Exodeoxyribonuclease III is a bacterial nuclease involved in DNA repair. It is the target here for a 66-residue minibinder built from two helices.

Target sequence: MKIATWNVNSVRARLPRVLDWLEQERPDVALLQEIKCLDEQFPREPVEELGYNVETFGQKTYNGVAILARTAIEDVRRGMPGEAEDAQRRVIAAQVGDVLVVNCYVVNGEAVGSEKYGYKLDWLRRFTDYLASFDMREKVVVGGDFNITFDDRDVHDPKAWHEKILCSTPEREALRRAMAPGYVDSFRKFHEEGGHYSWWDFRTKGFERGLGLRIDHLLMSPPALAACSGVEIEKRYRGGEKPSDHAPVSAVLA

Starting binder: MTPAEERASDEAFLKQLLFDLELAQEELQELLDDEDINEGFVKQKQKEIRMIKEAIIDLRIEMAAQ

Backbone model:
């Protein structure tokens, strides 16, 4: 089973890129973030024509998440327990085969010390409780745009990014607390060295200059990690015309 | 990279920024057309548009100096 995560930065704006990716890489499960459309605006027909079932949790203009799968998507859960009806649409979970997939678009936070940063840390506390509710003896994959780097290996210039948004100690500690039940950063099972990034700022030719961060992750329960045979950042999808500022990240589970 | 290759790269990047600006302006209009306007999202989108415009200005200045 191939499970992939991709912040598409508007599914409607990037539809040709998304369809090309689905056709060429053929993930069994695709976790999309920043779909930036209402559920009824999601371009279901061309995606379904490629053989994908579609479950969405979208809102107008900002945020939104989707699960695409080549097989049945079961037990769909939209949002986190106790969220208000007007809460930002950032989490969708479902059962696909023997894997529980959790798709997250973690709050960006804008800048350390802002109101949005405080909201990010509060959101992460609620997400920590949510992730702790799952059975770690089952295959659980938590994929998404976490908007957080784990350490300096994930950062092109650790000095310049020191304690900045996406790289601050409070954010990194919050992510590690969310992982405390036993979730593991699957990328680091296969890649110990730095220099691997999933996001580059499009306003500064960041991709061409290698000015990236690794903020898109596939976290795995112990059974999922044991079944995992590889993890890859698909950087070729960051190139070409009108790309997302994120690359897809994929894992293969036996 | 040759001067010709660098110019082609800058032109492609400018085209990308202009596309991103147009998209952000459409998204702002979508927010403003809502029956229940989210002022926080409007302000956030306006900031994003300003930052893209600044990147375009900076790139054009850089290209003119080549």
């Amino acid at each position: 089973m191939k499970i992939a995560t991709w912040n598409v930065n508007s599914v409607r704006a990037r539809l040709p890129r998304v369809l090309d990716w689905l056709e060429q890489e053929r993930p069994d499960v695709a976790l999309l973030q920043e779909i930036k459309c209402l559920d009824e605006q999601f371009p279901r027909e061309p995606v379904e024509e490629l053989g994908y079932n579609v479950e969405t949790f979208g809102q107008k203009t900002y945020n939104g998440v989707a699960i695409l799968a080549r097989t049945a998507i079961e037990d769909v859960r939209r949002g986190m327990p106790g969220e208000a009806e007007d809460a930002q649409r950032r989490v969708i979970a479902a059962q696909v085969g023997d894997v529980l997939v959790v798709n997250c678009y973690v709050v960006n936070g804008e800048a350390v010390g802002s109101e949005k940063y405080g909201y990010k840390l509060d959101w992460l506390r609620r997400f920590t409780d949510y992730l702790a509710s799952f059975d770690m003896r089952e295959k659980v994959v938590v994929g998404g745009d976490f908007n957080i780097t784990f350490d300096d290996r994930d950062v092109h210039d650790p000095k310049a990014w020191h304690e900045k948004i996406l790289c601050s100690t409070p954010e990194r500690e919050a992510l590690r607390r969310a992982m405390a039940p036993g979730y593991v950063d699957s990328f680091r099972k296969f890649h110990e060295e730095g220099g691997h990034y999933s996001w580059w700022d499009f306003r500064t030719k960041g991709f061409e200059r290698g000015l990236g961060l690794r903020i898109d992750h596939l976290l795995m329960s112990p059974p999922a990690l044991a079944a995992c045979s590889g993890v890859e950042i698909e950087k070729r999808y960051r190139g070409g015309e009108k790309p997302s500022d994120h690359a897809p990240v994929s894992a293969v589970l036996a | 990279m040759t001067p010709a290759e660098e110019r082609a790269s800058d032109e492609a990047f400018l085209k990308q920024l202009l596309f991103d600006l147009e998209l952000a302006q459409e998204e702002l209009q979508e927010l403003l057309d809502d029956e229940d306007i989210n002022e926080g999202f409007v302000k956030q989108k306006q900031k994003e548009i300003r930052m893209i415009k600044e990147a375009i200005i900076d790139l054009r200045i850089e290209m003119a100096a080549q």

The site consists mostly of loops and is rich in basic residues. The binder's first helix runs past the target's Phe202 to Lys205 loop, its Arg12 to Arg14 stretch, and its Lys60 and Thr61. The second helix lies against the target's Tyr62 and extends toward Arg203.

Each design is compared with the template, meaning the best design up to that point. All structures and effects come from computational prediction, and real binding may differ.

## Gln44→Arg

Binding is evaluated for Gln44→Arg, in the binder's second helix, and the replacement is predicted to hurt it. Gln44 rests against the target's Tyr62 and hydrogen bonds to its Lys116. Arginine stays against Tyr62 but loses that bond, and the binder's Glu48 stops packing against Tyr62. A likely reason is that glutamine can accept a hydrogen bond from lysine, whereas arginine offers only donors and a like charge. The starting binder remains the template.

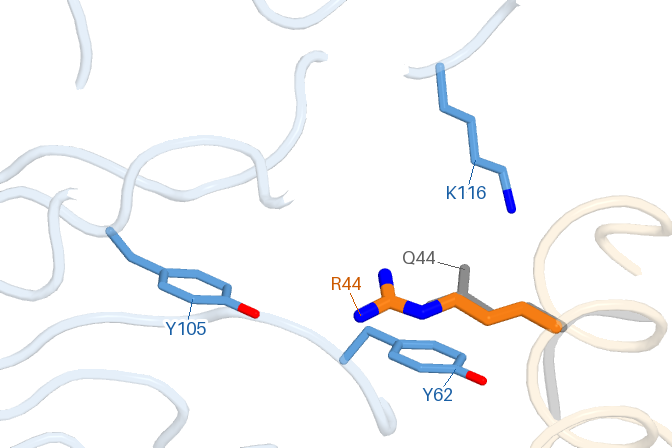
Gln44→Arg beside the target's Tyr62, Tyr105 and Lys116, with the old side chain gray, the new one orange and target residues blue. Dashes in these pictures mark polar contacts in a single prediction; the text follows the consensus of the predictions, so the two can differ.

## Phe41→Tyr

The predicted effect of Phe41→Tyr, judged against the template, is an improvement. In the second helix, Phe41 lies against the target's Tyr62. Tyrosine preserves this aromatic contact and adds a hydrogen bond to the target's Gln59. The gain probably comes from the hydroxyl, which reaches a polar partner without sacrificing the ring. This design becomes the template.

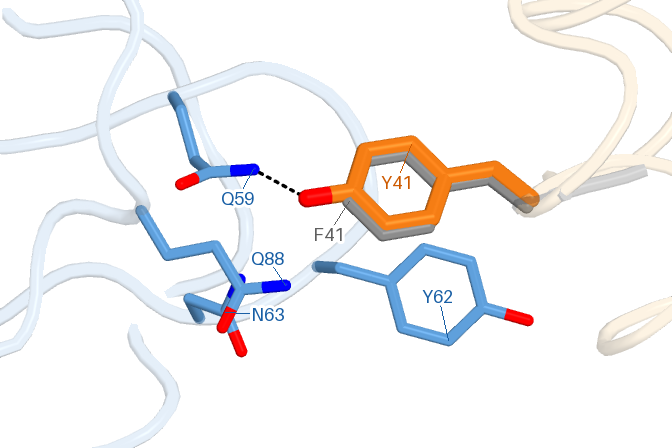
Phe41→Tyr with the target's Gln59, Tyr62, Asn63 and Gln88.

## Met1→Arg and Ala55→Val

Following Met1→Arg and Ala55→Val together, the target is expected to be bound better than by the template. Met1, at the binder's N-terminus, has no lasting target contact, whereas arginine forms a salt bridge with the target's Glu208, despite approaching the like charge of Lys205. In the second helix, Ala55 only grazes the target's Arg203, and the larger valine packs against it. Either change could help, and this design cannot separate them. Both enter the template.

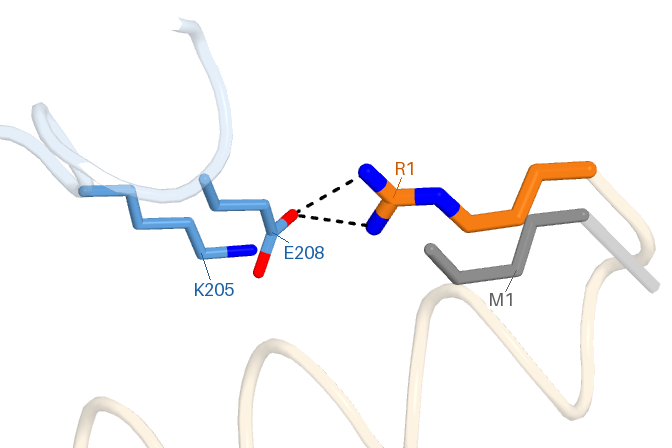
Met1→Arg with the target's Lys205 and Glu208.

## Asp20→Glu

Asp20→Glu strengthens predicted binding. In the first helix, both acids form a salt bridge with the target's Arg14 and lie against its Phe202, so the contacts alone do not explain the gain. Glutamate's extra methylene may let the charges meet with less strain, and glutamate generally suits a helix better than aspartate. Glu20 is carried forward.

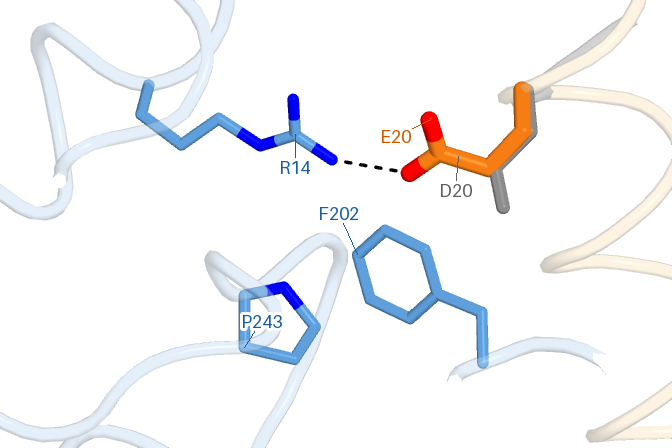
Asp20→Glu with the target's Arg14, Phe202 and Pro243.

## Glu27→Thr

For Glu27→Thr, the prediction is far worse binding. In the template's first helix, Glu27 forms a salt bridge with the target's Lys36 and sits against its Thr61. The short, neutral threonine keeps only the Thr61 contact. One turn along, the binder's Glu30 also loses its salt bridge to the target's Arg12 and its hydrogen bond to Thr61.

The size of the loss suggests that Glu27 supports a wider polar network, for which a new contact between the binder's Gln16 and the target's Phe202 is little compensation. The template keeps Glu27.

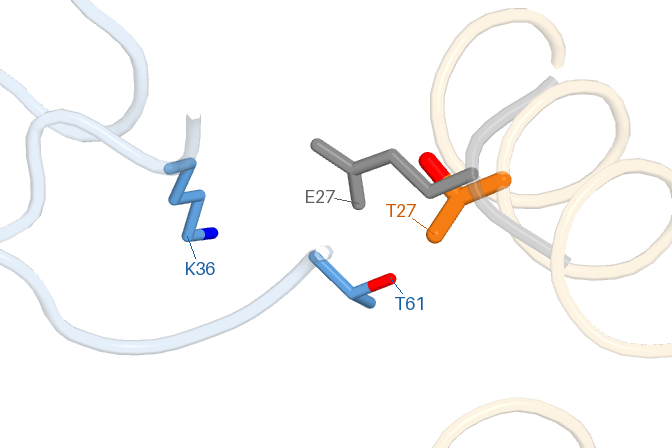
Glu27→Thr with the target's Lys36 and Thr61.

## Asp10→Asn

On evaluation, Asp10→Asn neither helps nor hurts modelled binding. Asp10, in the first helix, forms a salt bridge with the target's Lys205, and the similarly shaped but neutral asparagine makes a hydrogen bond instead. Elsewhere, the binder's Lys15 gains a salt bridge to the target's Glu241. The charge at position 10 appears dispensable, though the new pairing could mask a small cost. Asp10 stays.

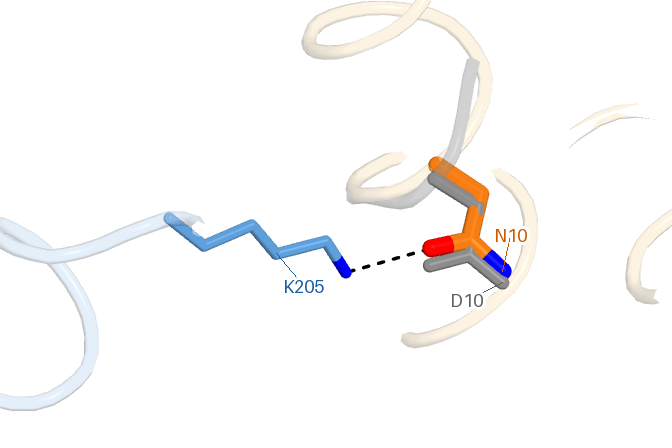
Asp10→Asn with the target's Lys205.

## Met51→Leu

Against the template, the computed effect of Met51→Leu is neutral. Both hydrophobic side chains only brush the target's Arg203 from the second helix, so there is probably little to gain or lose in the exchange. The bridge from the binder's Lys15 to the target's Glu241 appears here too, suggesting that it is not specific to either replacement. The template is unchanged.

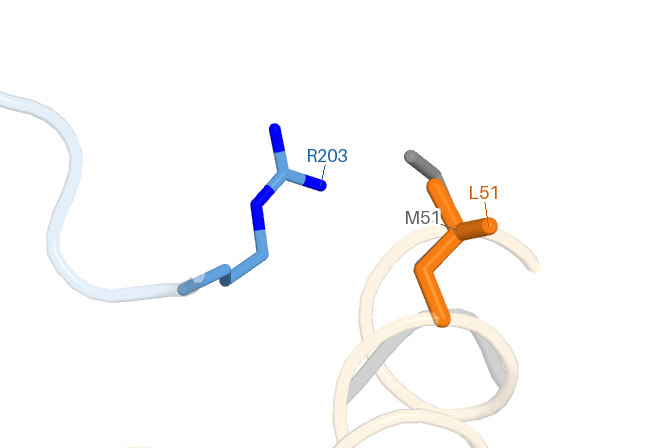
Met51→Leu with the target's Arg203.

## Leu17→Met

After Leu17→Met, the target is predicted to be bound about as well as by the template. Leu17, in the first helix, makes only glancing contact with the target's Phe202 and Arg203, while the flexible methionine settles against both. The binder's Lys15 pairs with the target's Glu241 and its Gln16 meets Phe202, but its Phe13 loses contact with Thr204. Packing around this loop seems to be redistributed with no net benefit, and Leu17 is retained.

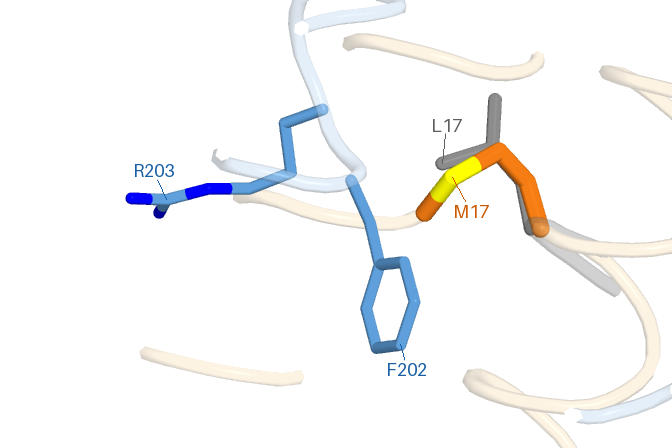
Leu17→Met with the target's Phe202 and Arg203.

## Phe13→His

Phe13→His leaves expected binding essentially as it is. From the first helix, Phe13 covers the target's Arg203, Thr204 and Lys205. The smaller, polar histidine ring keeps the Lys205 contact and hydrogen bonds to the target backbone at Phe202 and Arg203. The binder's Lys15 again pairs with the target's Glu241. Hydrogen bonding plausibly makes up for the lost nonpolar packing, so either ring can serve. Phe13 remains.

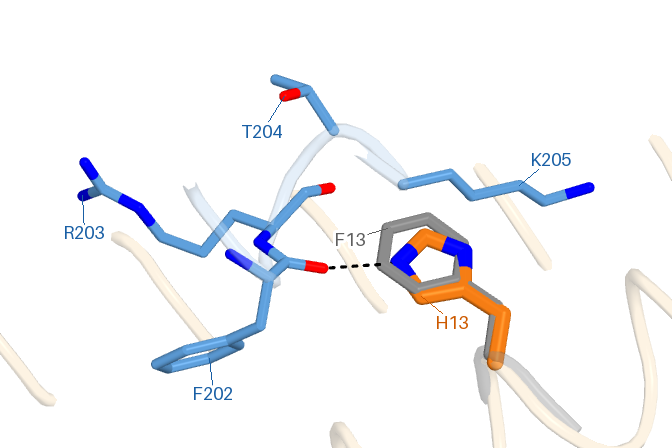
Phe13→His with the target's Phe202, Arg203, Thr204 and Lys205.

## Gln25→Lys

For Gln25→Lys, the predicted verdict is no difference. Although position 25 belongs to the first helix, neither side chain makes a persistent contact with the target. The added positive charge is presumably too far from the basic site to matter. The replacement is not adopted.

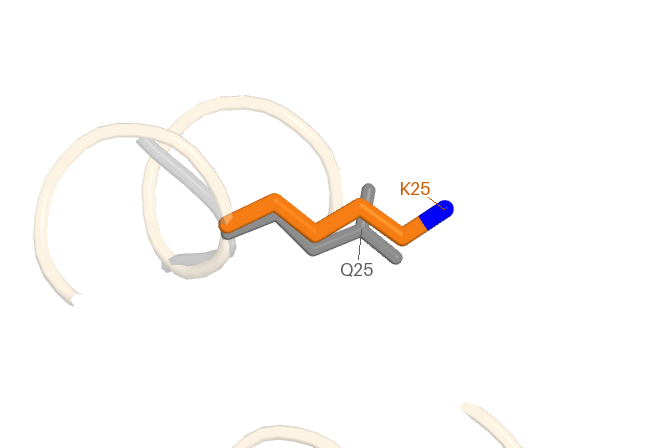
Gln25→Lys, with no target residue near enough to be drawn.

## Glu6→Asp

Glu6→Asp, when evaluated, is predicted neither to aid nor to impair binding. Early in the first helix, Glu6 just reaches the target's Lys205, and the shorter aspartate has no stable target contact. The bridge between the binder's Lys15 and the target's Glu241 recurs. The original contact is probably too marginal for its loss to register. Glu6 is kept.

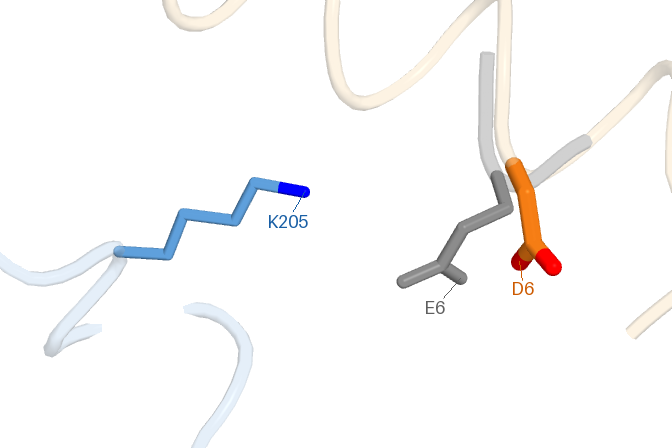
Glu6→Asp with the target's Lys205.

## Lys47→His

The modelled effect of Lys47→His, relative to the template, is neutral. Lys47 reaches from the second helix to form a salt bridge with the target's Glu110. Histidine, shorter and mostly uncharged, holds no target contact. The lost bridge may be worth little, as is common for exposed ion pairs, or may be offset by the binder's Lys15 again pairing with the target's Glu241. Lys47 stays in the template.

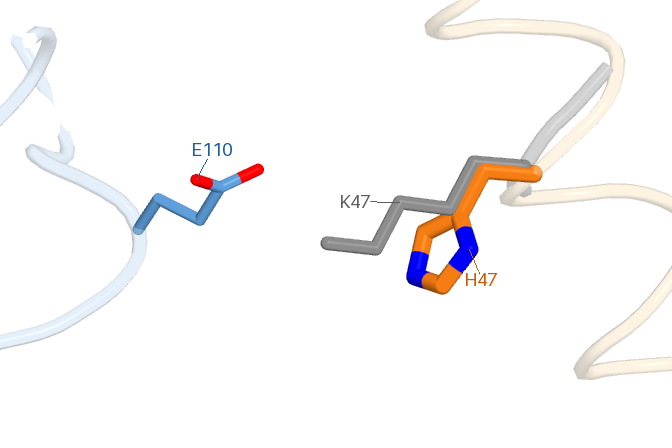
Lys47→His with the target's Glu110.

## Val55→Ala

With Val55→Ala, the target is expected to be bound much as it is by the template. This reversion in the second helix tests one half of the earlier double replacement. Alanine still packs against the target's Arg203, and the binder's Met51 now does so too. Valine's extra bulk thus seems unnecessary in this template, which points indirectly to Met1→Arg as the source of the earlier gain. With no advantage to reverting, Val55 remains.

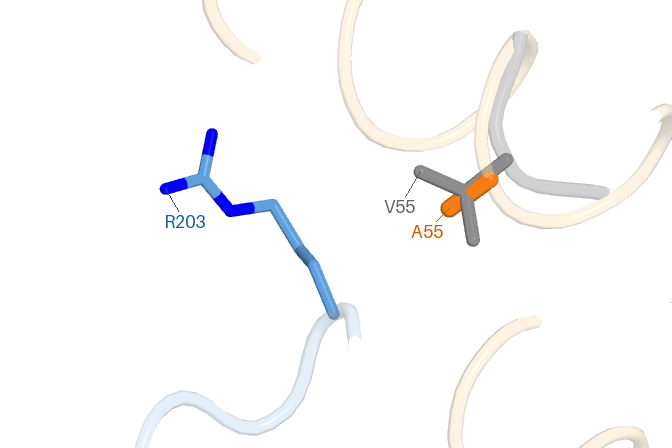
Val55→Ala with the target's Arg203.

## Asp10→Glu

Asp10→Glu does little to predicted binding. The longer acid in the first helix gives up the salt bridge to the target's Lys205 and only skims that residue. The binder's Lys15 and Gln16 gain contacts with the target's Glu241 and Phe202, respectively, while its Phe13 leaves Thr204. Together with the asparagine design, this suggests that the bridge at position 10 is not essential. The template retains aspartate.

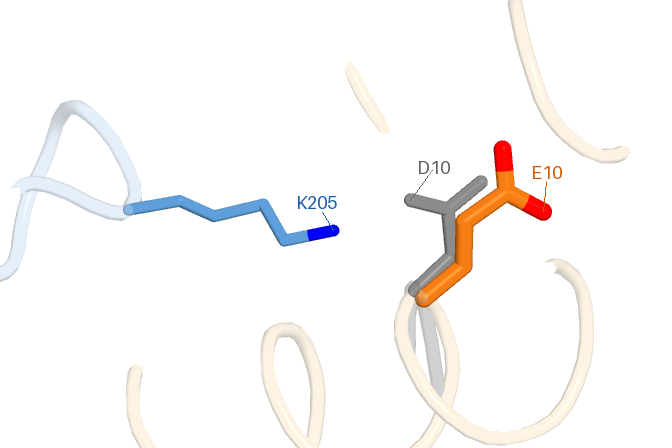
Asp10→Glu with the target's Lys205.

## Tyr41→Lys

The prediction for Tyr41→Lys is worse binding. Lysine still lies against the target's Tyr62 and makes a backbone hydrogen bond with it, but the bond to the target's Gln59 disappears. The binder's Glu48 also loses its hydrogen bond to Tyr62, while its Gln16 gains contact with Phe202. A flexible, charged chain is probably a poor substitute for a rigid ring that positions a hydroxyl, consistent with tyrosine's advantage over phenylalanine at this second-helix position. Tyr41 is retained.

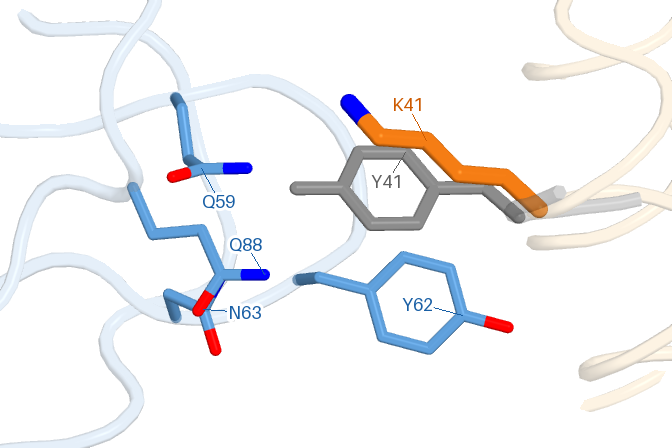
Tyr41→Lys with the target's Gln59, Tyr62, Asn63 and Gln88.

## Glu6→Gln

Evaluation of Glu6→Gln shows neither benefit nor harm to computed binding. Glutamine has the same slight contact with the target's Lys205 as glutamate, and the binder's Gln16 again meets the target's Phe202. Since neither shortening nor neutralising this first-helix residue matters, it appears peripheral to the interface. The template does not change.

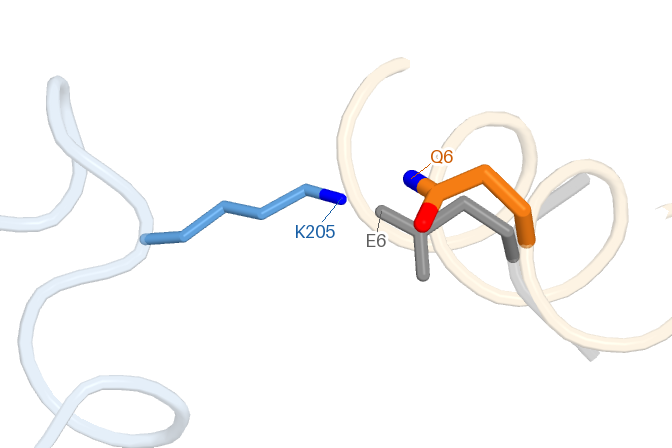
Glu6→Gln with the target's Lys205.

## Arg1→Lys

Judged against the template, Arg1→Lys has a neutral predicted effect. The terminal arginine packs against the target's Glu208 and forms a salt bridge with it, while sitting near the positive Lys205. Lysine makes no sustained target contact, so an attraction and a possible repulsion vanish together. The Glu208 bridge therefore seems dispensable, and the contacts leave the gain from the double replacement unexplained. Arg1 is kept.

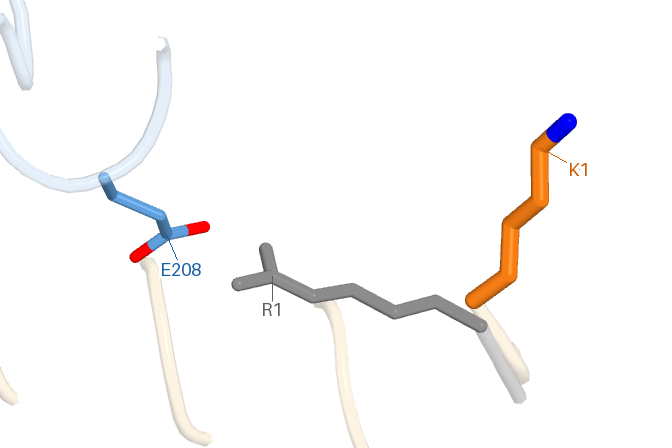
Arg1→Lys with the target's Glu208.

## What the target asks of a binder

The best design carries Met1→Arg, Asp20→Glu, Phe41→Tyr and Ala55→Val. It is predicted to bind far better than the starting binder, and its interface is modelled with confidence.

Final binder: RTPAEERASDEAFLKQLLFELELAQEELQELLDDEDINEGYVKQKQKEIRMIKEVIIDLRIEMAAQ

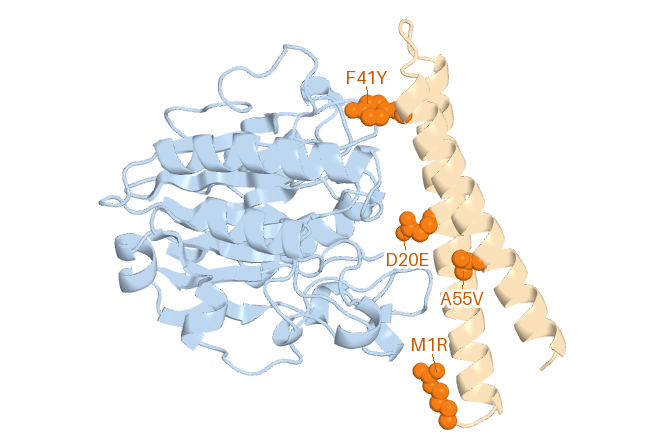
The whole final complex, with the target pale blue, the binder pale orange and side chains that differ from the start as orange spheres.

Along the first helix, the predictions favor long acidic side chains facing the target's basic residues: glutamate at binder position 20 for Arg14, and at position 27 for Lys36. The binder's Glu30 and Asp34 extend this pattern to the target's Arg12 and Lys60, while Phe19, Leu23 and Leu31 supply nonpolar packing, although none of these is tested by replacement.

On the second helix, the predictions favor close packing and hydrogen bonding around the target's Tyr62. Binder position 41 does best with tyrosine, whose hydroxyl reaches the target's Gln59, and position 44 with glutamine, which can accept a bond from its Lys116.

Binder positions 6, 10, 13, 17, 25, 47 and 51 tolerate the replacements tried. Arg1 and Val55 help as a pair, yet lysine at position 1 or alanine at position 55 serves about as well. The predictions argue against lysine at position 41, arginine at position 44 and, most strongly, trading the glutamate at position 27 for a short, neutral residue such as threonine.